# Refining a nanobody against a mite fatty acid-binding protein

The target is a fatty acid-binding protein from Acariformes: MVQFEGKYQLESSENFDEFLKELGVGFILRNLAKTTKPTIEVVKDGDYWVIKTHTSLKTTEIRFKIDEEFDESRMDGKTVKTVVVMDGDNTMVQTQKGDKEVKIIREFSETHLKTTCIVGEITSVRVYKRSV

The starting binder is a nanobody (VHH): QVKLQESGGGLVQPGESLTLSCAVSVRLDNFLLLGWYRQAPGKQREMVASILIDDVTYYLDSVKGRFTVSRDNTKNTVKLQMNSLKPEDTAIYYCNAGDRNGELYRNYWGQGTQVTVSS

Here is the predicted structure of the unmutated complex.
């Protein structure tokens, strides 16, 4: 089993602008996303996984148990049902259910985290290099 | 719940000024970005002015020097001062807010307010 815990720095990003466009994200916020290089931190806390996204403006996180549905809160007071399941020994598959279903597939290796973001027909691949 | 409510639109003559206001139902520092878009008949919606949480601003080239975006964090309002209005500025103007959670970015939109500059 690969070590999931660690810190990962964004190394490459493909088609992320189109992914955000499909989600209805406006031009300026998409430009901000193009210049943002997050660090992903993965921590195991008992039975919970915590995935943190660090940027200079803000740190956010999700906290979950594998196979257990959880609510992600939106600022409009709505919640989005999300579940993370394992696919094999090295892959977490996050499914966010909302107006459009979003999948975030995280493939872990000793050296990298490959994140594949899917909505509708659009796929974006963002690759992070392990730093710790 | 986040609600964005525009006001201040109307009919004006070329060269006149208008101030648009957007009342936001939550604290403005919850957002990475606040601003204004517009849509003229038969055209795509376009960014007019935006202000980031760190006060960096962006403007559409055709409005630079004429329009100013600002925010008042104590009143939870975003404003667009529009000076030297031209008939080409005629459009529905929308208040816009954006946030981020993880790698997922989201936008929130108001219902819009009509600005008409007579020709």
């Amino acid at each position: 089993m690969v070590q999931f815990e660690g810190k990962y720095q964004l190394e490459s990003s493909e088609n992320f602008d189109e992914f955000l466009k499909e989600l209805g994200v406006g031009f300026i916020l998409r430009n901000l996303a193009k210049t943002t290089k997050p660090t992903i931190e993965v921590v195991k806390d008992g039975d919970y996984w915590v995935i943190k996204t660090h940027t200079s403006l803000k740190t956010t996180e999700i906290r979950f148990k594998i196979d257990e549905e959880f609510d992600e809160s939106r600022m409009d007071g709505k919640t989005v049902k999300t579940v993370v399941v394992m696919d094999g020994d090295n892959t977490m598959v996050q499914t966010q259910k909302g107006d459009k279903e979003v999948k975030i597939i995280r493939e872990f290796s000793e050296t990298h985290l490959k994140t594949t973001c899917i909505v509708g027909e659009i796929t974006s691949v963002r690759v992070y290099k392990r730093s710790v | 719940q986040v609600k964005l409510q525009e006001s201040g639109g109307g009919l004006v003559q070329p060269g006149e000024s208008l101030t648009l206001s957007c009342a936001v139902s939550v604290r403005l520092d919850n957002f990475l970005l606040l601003g204004w878009y517009r849509q003229a008949p038969g055209k795509q919606r376009e960014m007019v002015a935006s202000i980031l949480i760190d006060d960096v601003t962006y403007y559409l080239d055709s409005v630079k020097g004429r329009f100013t975006v600002s925010r008042d964090n104590t009143k939870n309002t975003v404003k667009l001062q529009m000076n030297s209005l031209k008939p080409e500025d005629t459009a529905i103007y929308y208040c816009n807010a954006g946030d981020r959670n993880g790698e997922l970015y989201r936008n929130y939109w108001g219902q819009g307010t009509q600005v008409t500059v007579s020709s």

Numbering is sequential along each chain, not by an antibody scheme. The binder's CDR3 reaches between the target's helices, which present F16, F19 and L20, and its strands, which present T55 and T60. CDR1 and CDR2 lie against target I28, L29, L57 and M75. All structures and outcomes here come from a structure prediction model, and none has been tested experimentally.

Each trial makes replacements in the template, the best binder so far.

## Trial 1: L104F

Binder L104, in CDR3, rests against target F19 and I104. With phenylalanine, the predicted effect is strongly negative. The ring reaches target L23, V102 and C117 as well, but binder R100 loses its hydrogen bonds to target T55 and K58. The extra bulk may displace the loop.

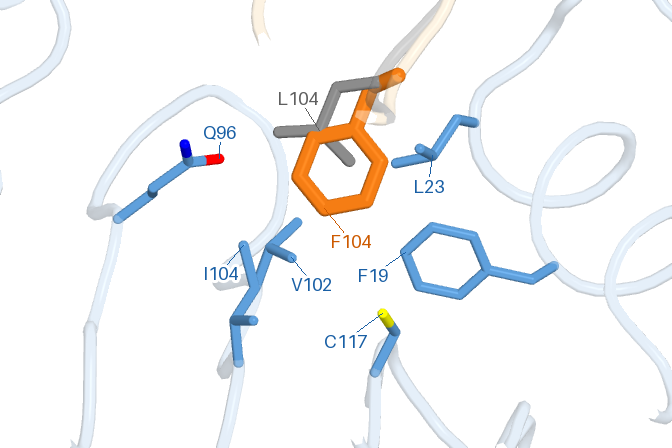
L104F near target F19, L23 and I104, with the old side chain gray, the new one orange and target residues blue. In every panel, a dashed line is a polar contact in that particular model; the text goes by what most predictions agree on, which may be fewer bonds.

## Trial 2: F31W

Binder F31, in CDR1, lies on target M75. The tryptophan variant ranks higher and becomes the template. W31 keeps the same partner, while binder D99 gains a salt bridge to target K58. A broader ring plausibly covers the methionine better.

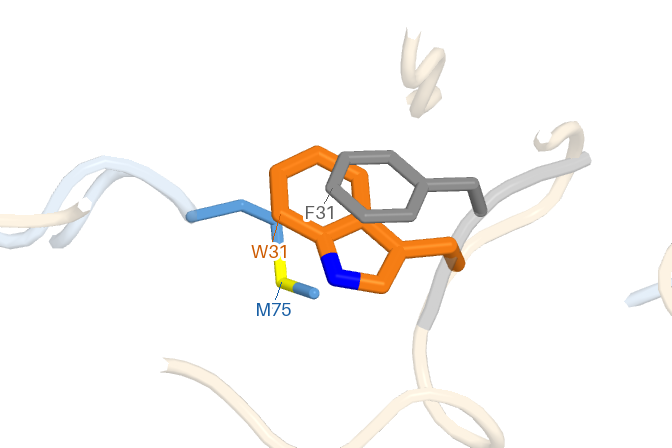
F31W beside target M75.

## Trial 3: L104I

Binder L104 now touches target F19, V102 and I104. Isoleucine ranks about level, so the template stays. It gives up target F19 but keeps the other partners. Unlike phenylalanine, it matches leucine in volume, which may explain the tolerance.

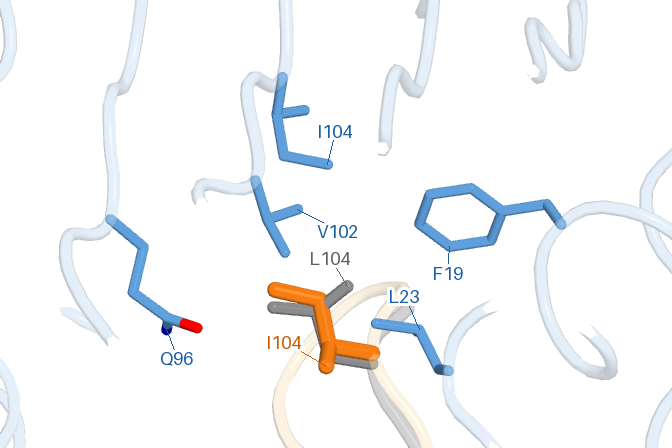
L104I among target F19, V102 and I104.

## Trial 4: R106Q and Y108R

In CDR3, binder R106 sits near the like charge of target R74, and binder Y108 contacts target M75 and D76. The double replacement is predicted to bind much more weakly. The glutamine hydrogen-bonds to target R74, but the new arginine leaves target M75 and approaches target K78. One repulsion seems to be traded for another, with packing lost besides.

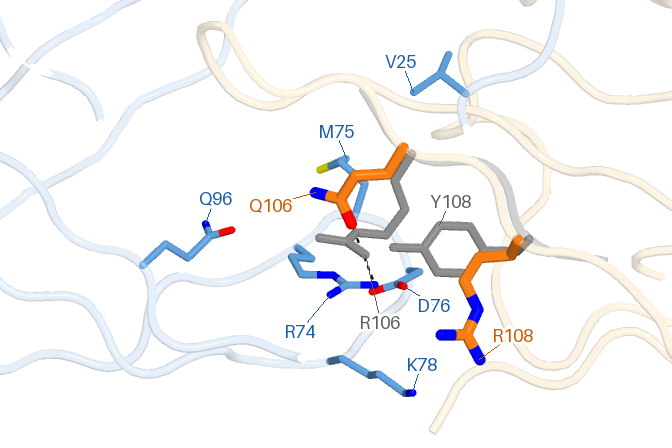
R106Q and Y108R near target R74, M75, D76 and K78.

## Trial 5: D54E and N101G

Binder D54, in CDR2, touches target L57, and binder N101, in CDR3, hydrogen-bonds to target E72. The pair comes out far behind in the prediction. The variant cannot be placed reliably, so contacts offer no explanation. Glycine may loosen the loop, but either replacement could be responsible.

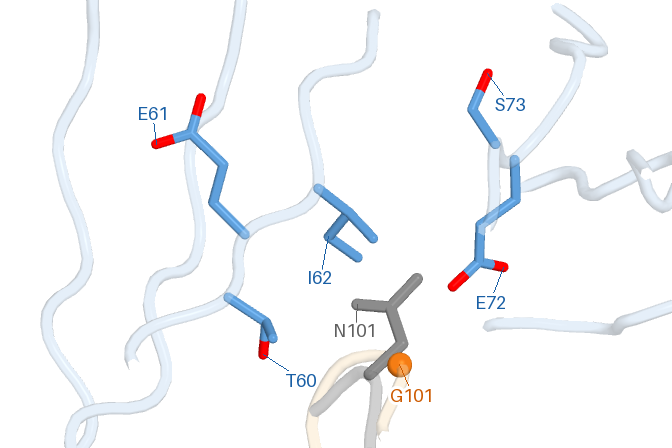
N101G near target T60, I62 and E72.

## Trial 6: R100E

Binder R100, in CDR3, hydrogen-bonds to target T55, T60 and the backbone of K58. The glutamate variant ranks far lower, and its position on the target is uncertain. A carboxylate cannot donate hydrogen bonds as arginine does, so an anchor is probably lost.

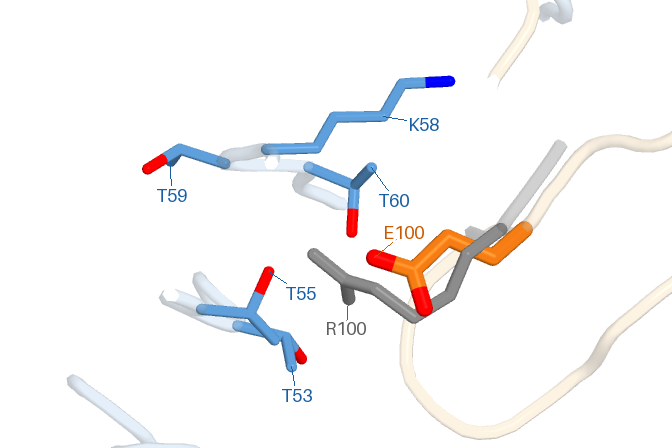
R100E beside target T55, K58 and T60.

## Trial 7: L33Y and Y108R

Binder L33, in CDR1, meets target I28 and L29, while binder Y108 lies on target M75 and D76. This variant is expected to be a weaker binder. The new tyrosine keeps leucine's partners. The arginine forms a salt bridge with target D76 but again loses target M75 and nears target K78, which may outweigh that attraction.

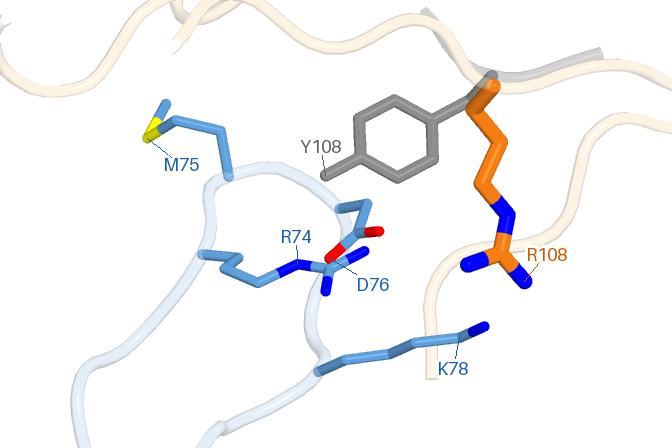
Y108R near target M75, D76 and K78.

## Trial 8: N107S

Binder N107, in CDR3, hydrogen-bonds to the backbone of target G26. Serine leaves the prediction essentially unchanged and is not adopted. It preserves that bond and touches target V25, suggesting that either small polar side chain serves.

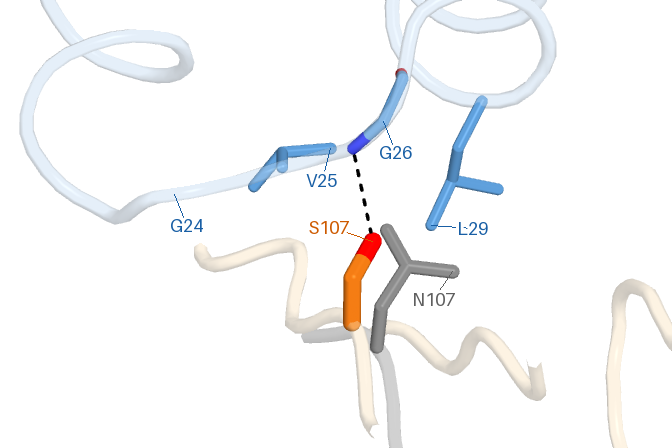
N107S beside target V25 and G26.

## Trial 9: D54Y and G102Y

Binder D54 contacts target L57, and the backbone of binder G102, in CDR3, hydrogen-bonds to target T60. The predicted effect of the two tyrosines is strongly negative, and no dependable complex emerges. A ring replacing glycine could crowd the target's strands, though its effect is not isolated.

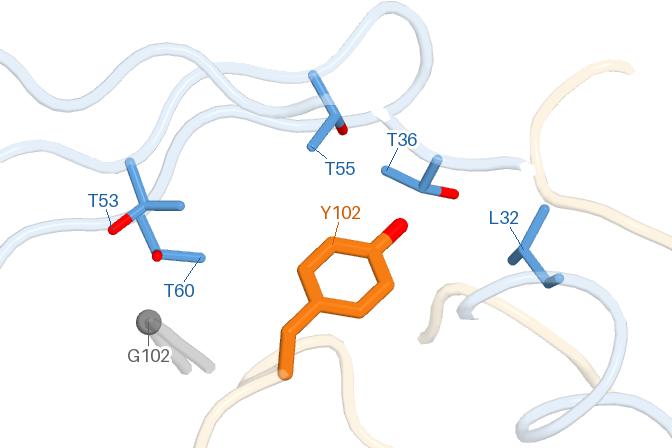
G102Y, laid onto the template's pose, near target T53, T55 and T60.

## Trial 10: D54W and D99L

Binder D54 borders target L57, while binder D99, in CDR3, pairs with target K58 and touches target M75. The variant ranks far lower. Its binding arrangement is unresolved, so a lost salt bridge and excess bulk in CDR2 both remain possible causes.

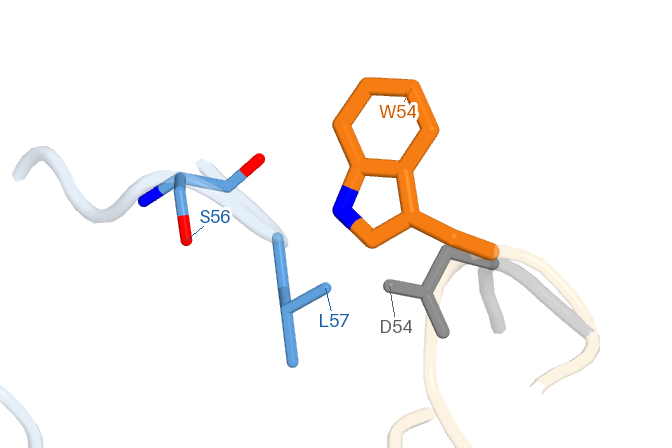
D54W, laid onto the template's pose, beside target S56 and L57.

## Trial 11: W31Y and Y105F

Binder W31 covers target M75, and binder Y105, in CDR3, nestles among target F16, L20, V25, L29 and A33. These conservative replacements come out far behind in the prediction. Binder Y31 retains the methionine contact, but F105 loses target F16, and binder R100 loses its hydrogen bonds. Small changes may thus shift the whole loop, although neither can be blamed alone.

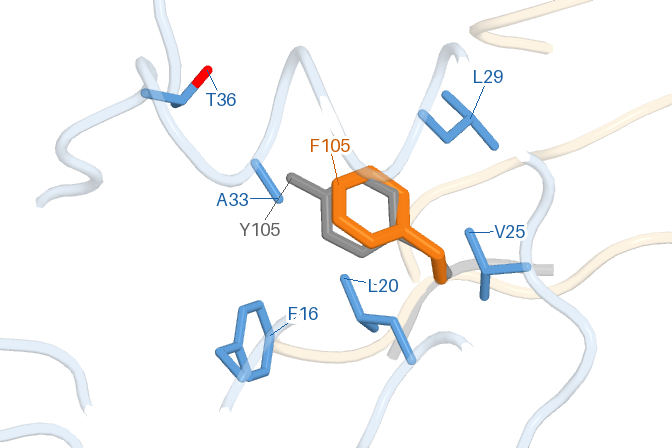
Y105F among target F16, L20, V25, L29 and A33.

## Trial 12: N101Y and L104I

Binder N101 hydrogen-bonds to target E72, and binder L104 contacts target F19, V102 and I104. The variant is predicted to bind more tightly, and both replacements enter the template. The tyrosine lies against target E72 and bonds to its backbone, while the isoleucine touches target F19 and I104. Because L104I alone is neutral, the tyrosine probably supplies the gain, perhaps through its larger surface.

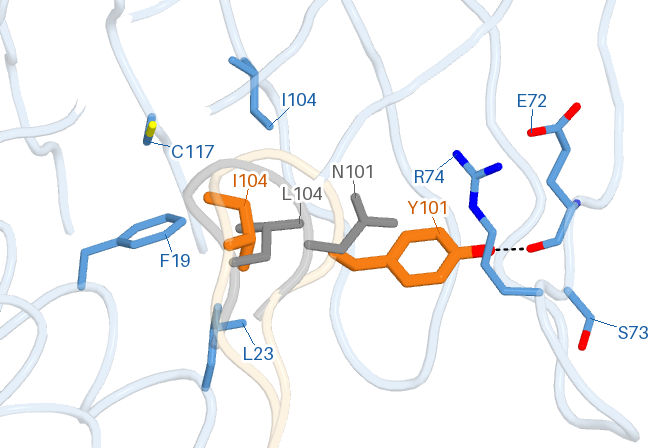
N101Y and L104I with target E72, F19 and I104.

## Trial 13: Y101I and I104L

Binder Y101 engages target E72, and binder I104 meets target F19 and I104. Replacing both gives a design that ranks far lower. Binder I101 touches target R74 instead of E72, and the restored leucine regains target V102. Since leucine and isoleucine rank alike at 104 in trial 3, losing the ring and hydrogen bond at 101 is the likelier cause.

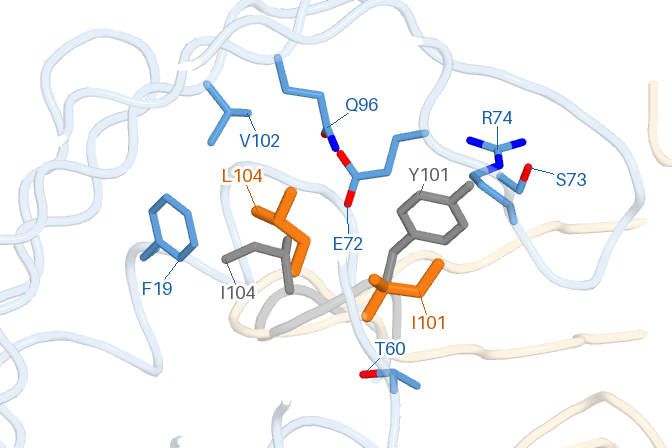
Y101I and I104L with target E72, R74, F19 and V102.

## Trial 14: R100L

Binder R100 now hydrogen-bonds to target T55 and T60 and to the backbones of target T53 and K58. With leucine, the predicted effect is negative. Only packing against target T60 survives, which suggests that this polar patch needs more than a hydrocarbon cover.

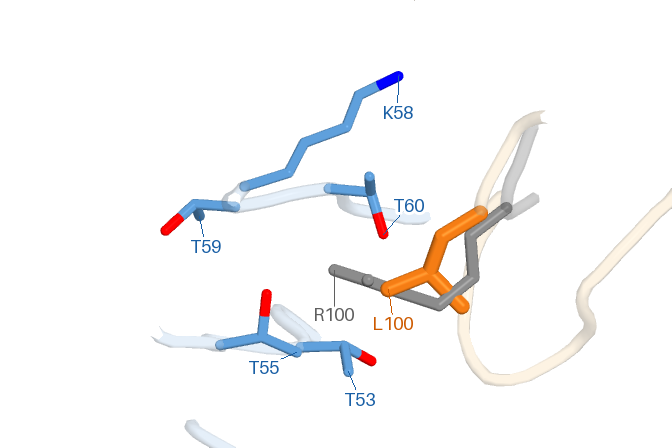
R100L beside target T53, T55, K58 and T60.

## Trial 15: D99F and N107G

Binder D99 forms a salt bridge with target K58, and binder N107 bonds to the backbone of target G26. The resulting design is expected to be a much weaker binder. The phenylalanine only grazes target L29, and the glycine makes a main-chain hydrogen bond with target L23. Losing the charge pair, loosening the loop, or both could explain the drop.

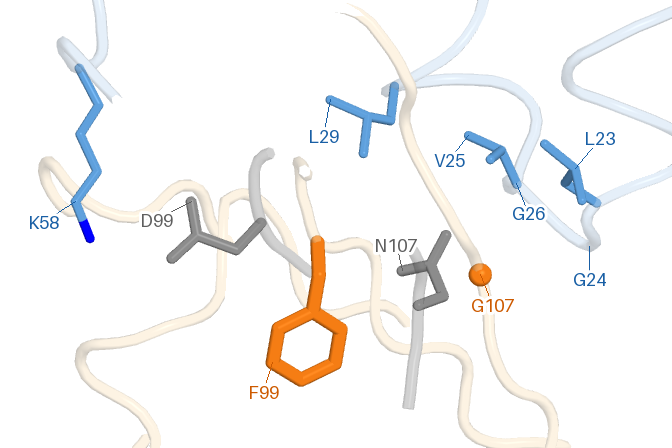
D99F and N107G near target L23, G26, L29 and K58.

## Trial 16: L33A and Y108F

Binder L33 contacts target I28 and L29, whereas binder Y108 no longer has a consistent partner. The pair comes out ahead in the prediction and is carried forward. The alanine keeps only target L29, and the phenylalanine makes no lasting contact. Binder Y37, in the framework, now touches target G26 and hydrogen-bonds to the backbones of target F27 and I28. A smaller residue at 33 may let this helix settle closer, though the replacements are not tested separately.

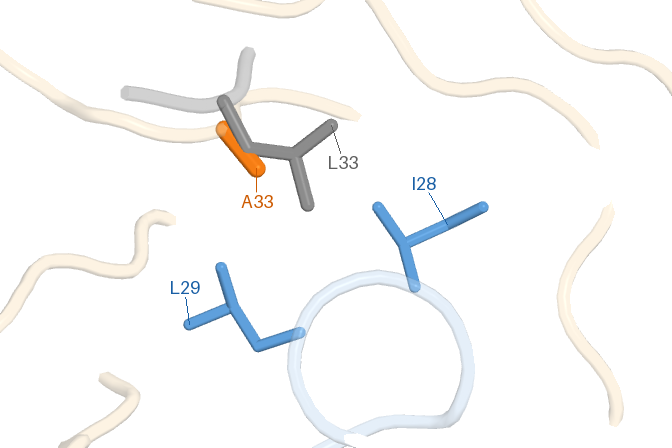
L33A beside target I28 and L29.

## Trial 17: W31F and Y101N

In this template, binder W31 rests on target K78, while binder Y101 touches target V80 and bonds through its backbone to target Q96. With both starting residues restored, the design is predicted to bind much more weakly. They return to target M75 and E72, respectively, and binder R100 loses part of its hold. The larger aromatics may together help seat the loops.

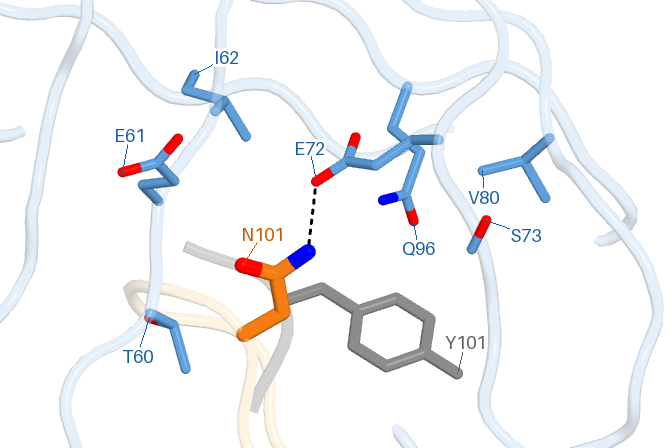
Y101N near target E72, V80 and Q96.

## Trial 18: R100Y

Binder R100 lies along target T53, T55 and T60, hydrogen-bonding to these residues and to the backbone of target K58. The tyrosine variant ranks lower. It reproduces many of these contacts, but the bond to the backbone of target T53 disappears, as does that between binder G102 and target T60. Arginine's multiple donors seem to suit the site better.

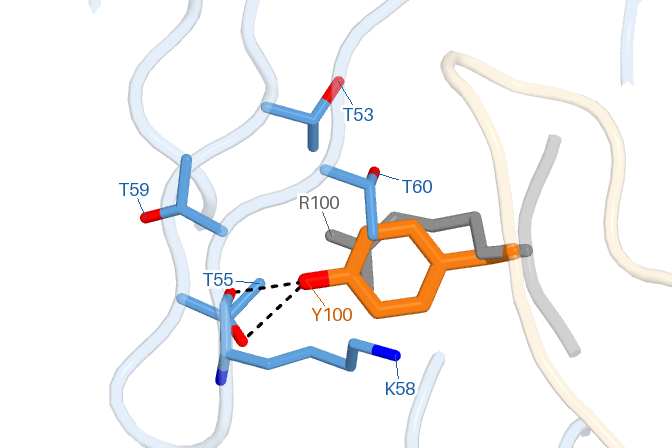
R100Y beside target T53, T55, K58 and T60.

## The final design: F31W, L33A, N101Y, L104I and Y108F

The best design is the template from trial 16, which ranks far higher than the start and has a confidently predicted interface.

Its sequence is: QVKLQESGGGLVQPGESLTLSCAVSVRLDNWLALGWYRQAPGKQREMVASILIDDVTYYLDSVKGRFTVSRDNTKNTVKLQMNSLKPEDTAIYYCNAGDRYGEIYRNFWGQGTQVTVSS

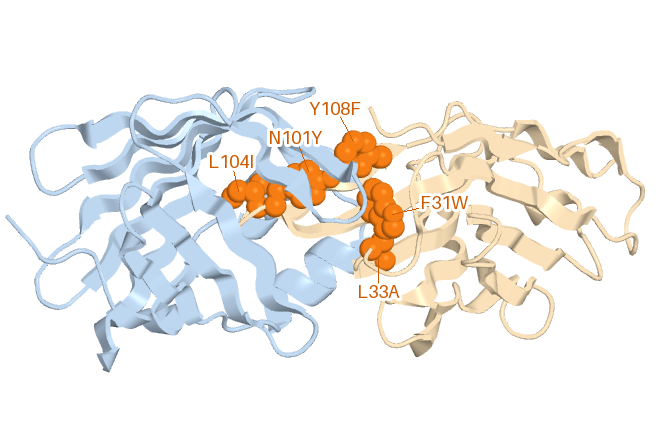
The final complex, with the target pale blue, the binder pale orange and the side chains that differ from the start as orange spheres.

## What this target wants from a binder

The predictions favor a CDR3 with a polar anchor and a closely fitted hydrophobic segment. Binder R100 bonds to the target's threonine-rich strands, where glutamate, leucine and tyrosine all fare worse. Binder Y105 sits among the helices, and position 104 accepts leucine or isoleucine but not phenylalanine. In the final model, binder D99 pairs with target K58 and K78, and binder E103, never varied, pairs with target R106.

Around this core, the favored binder residues are tryptophan at 31, tyrosine at 101 and a small polar side chain at 107. Alanine at 33, tested together with phenylalanine at 108, accompanies new hydrogen bonds from binder Y37.

The predictions also argue for keeping binder D54, D99, G102 and Y105 and avoiding arginine at 108, although that evidence comes only from paired replacements. Above all, they disfavor gaining local contacts at the expense of the hydrogen bonds made by binder R100.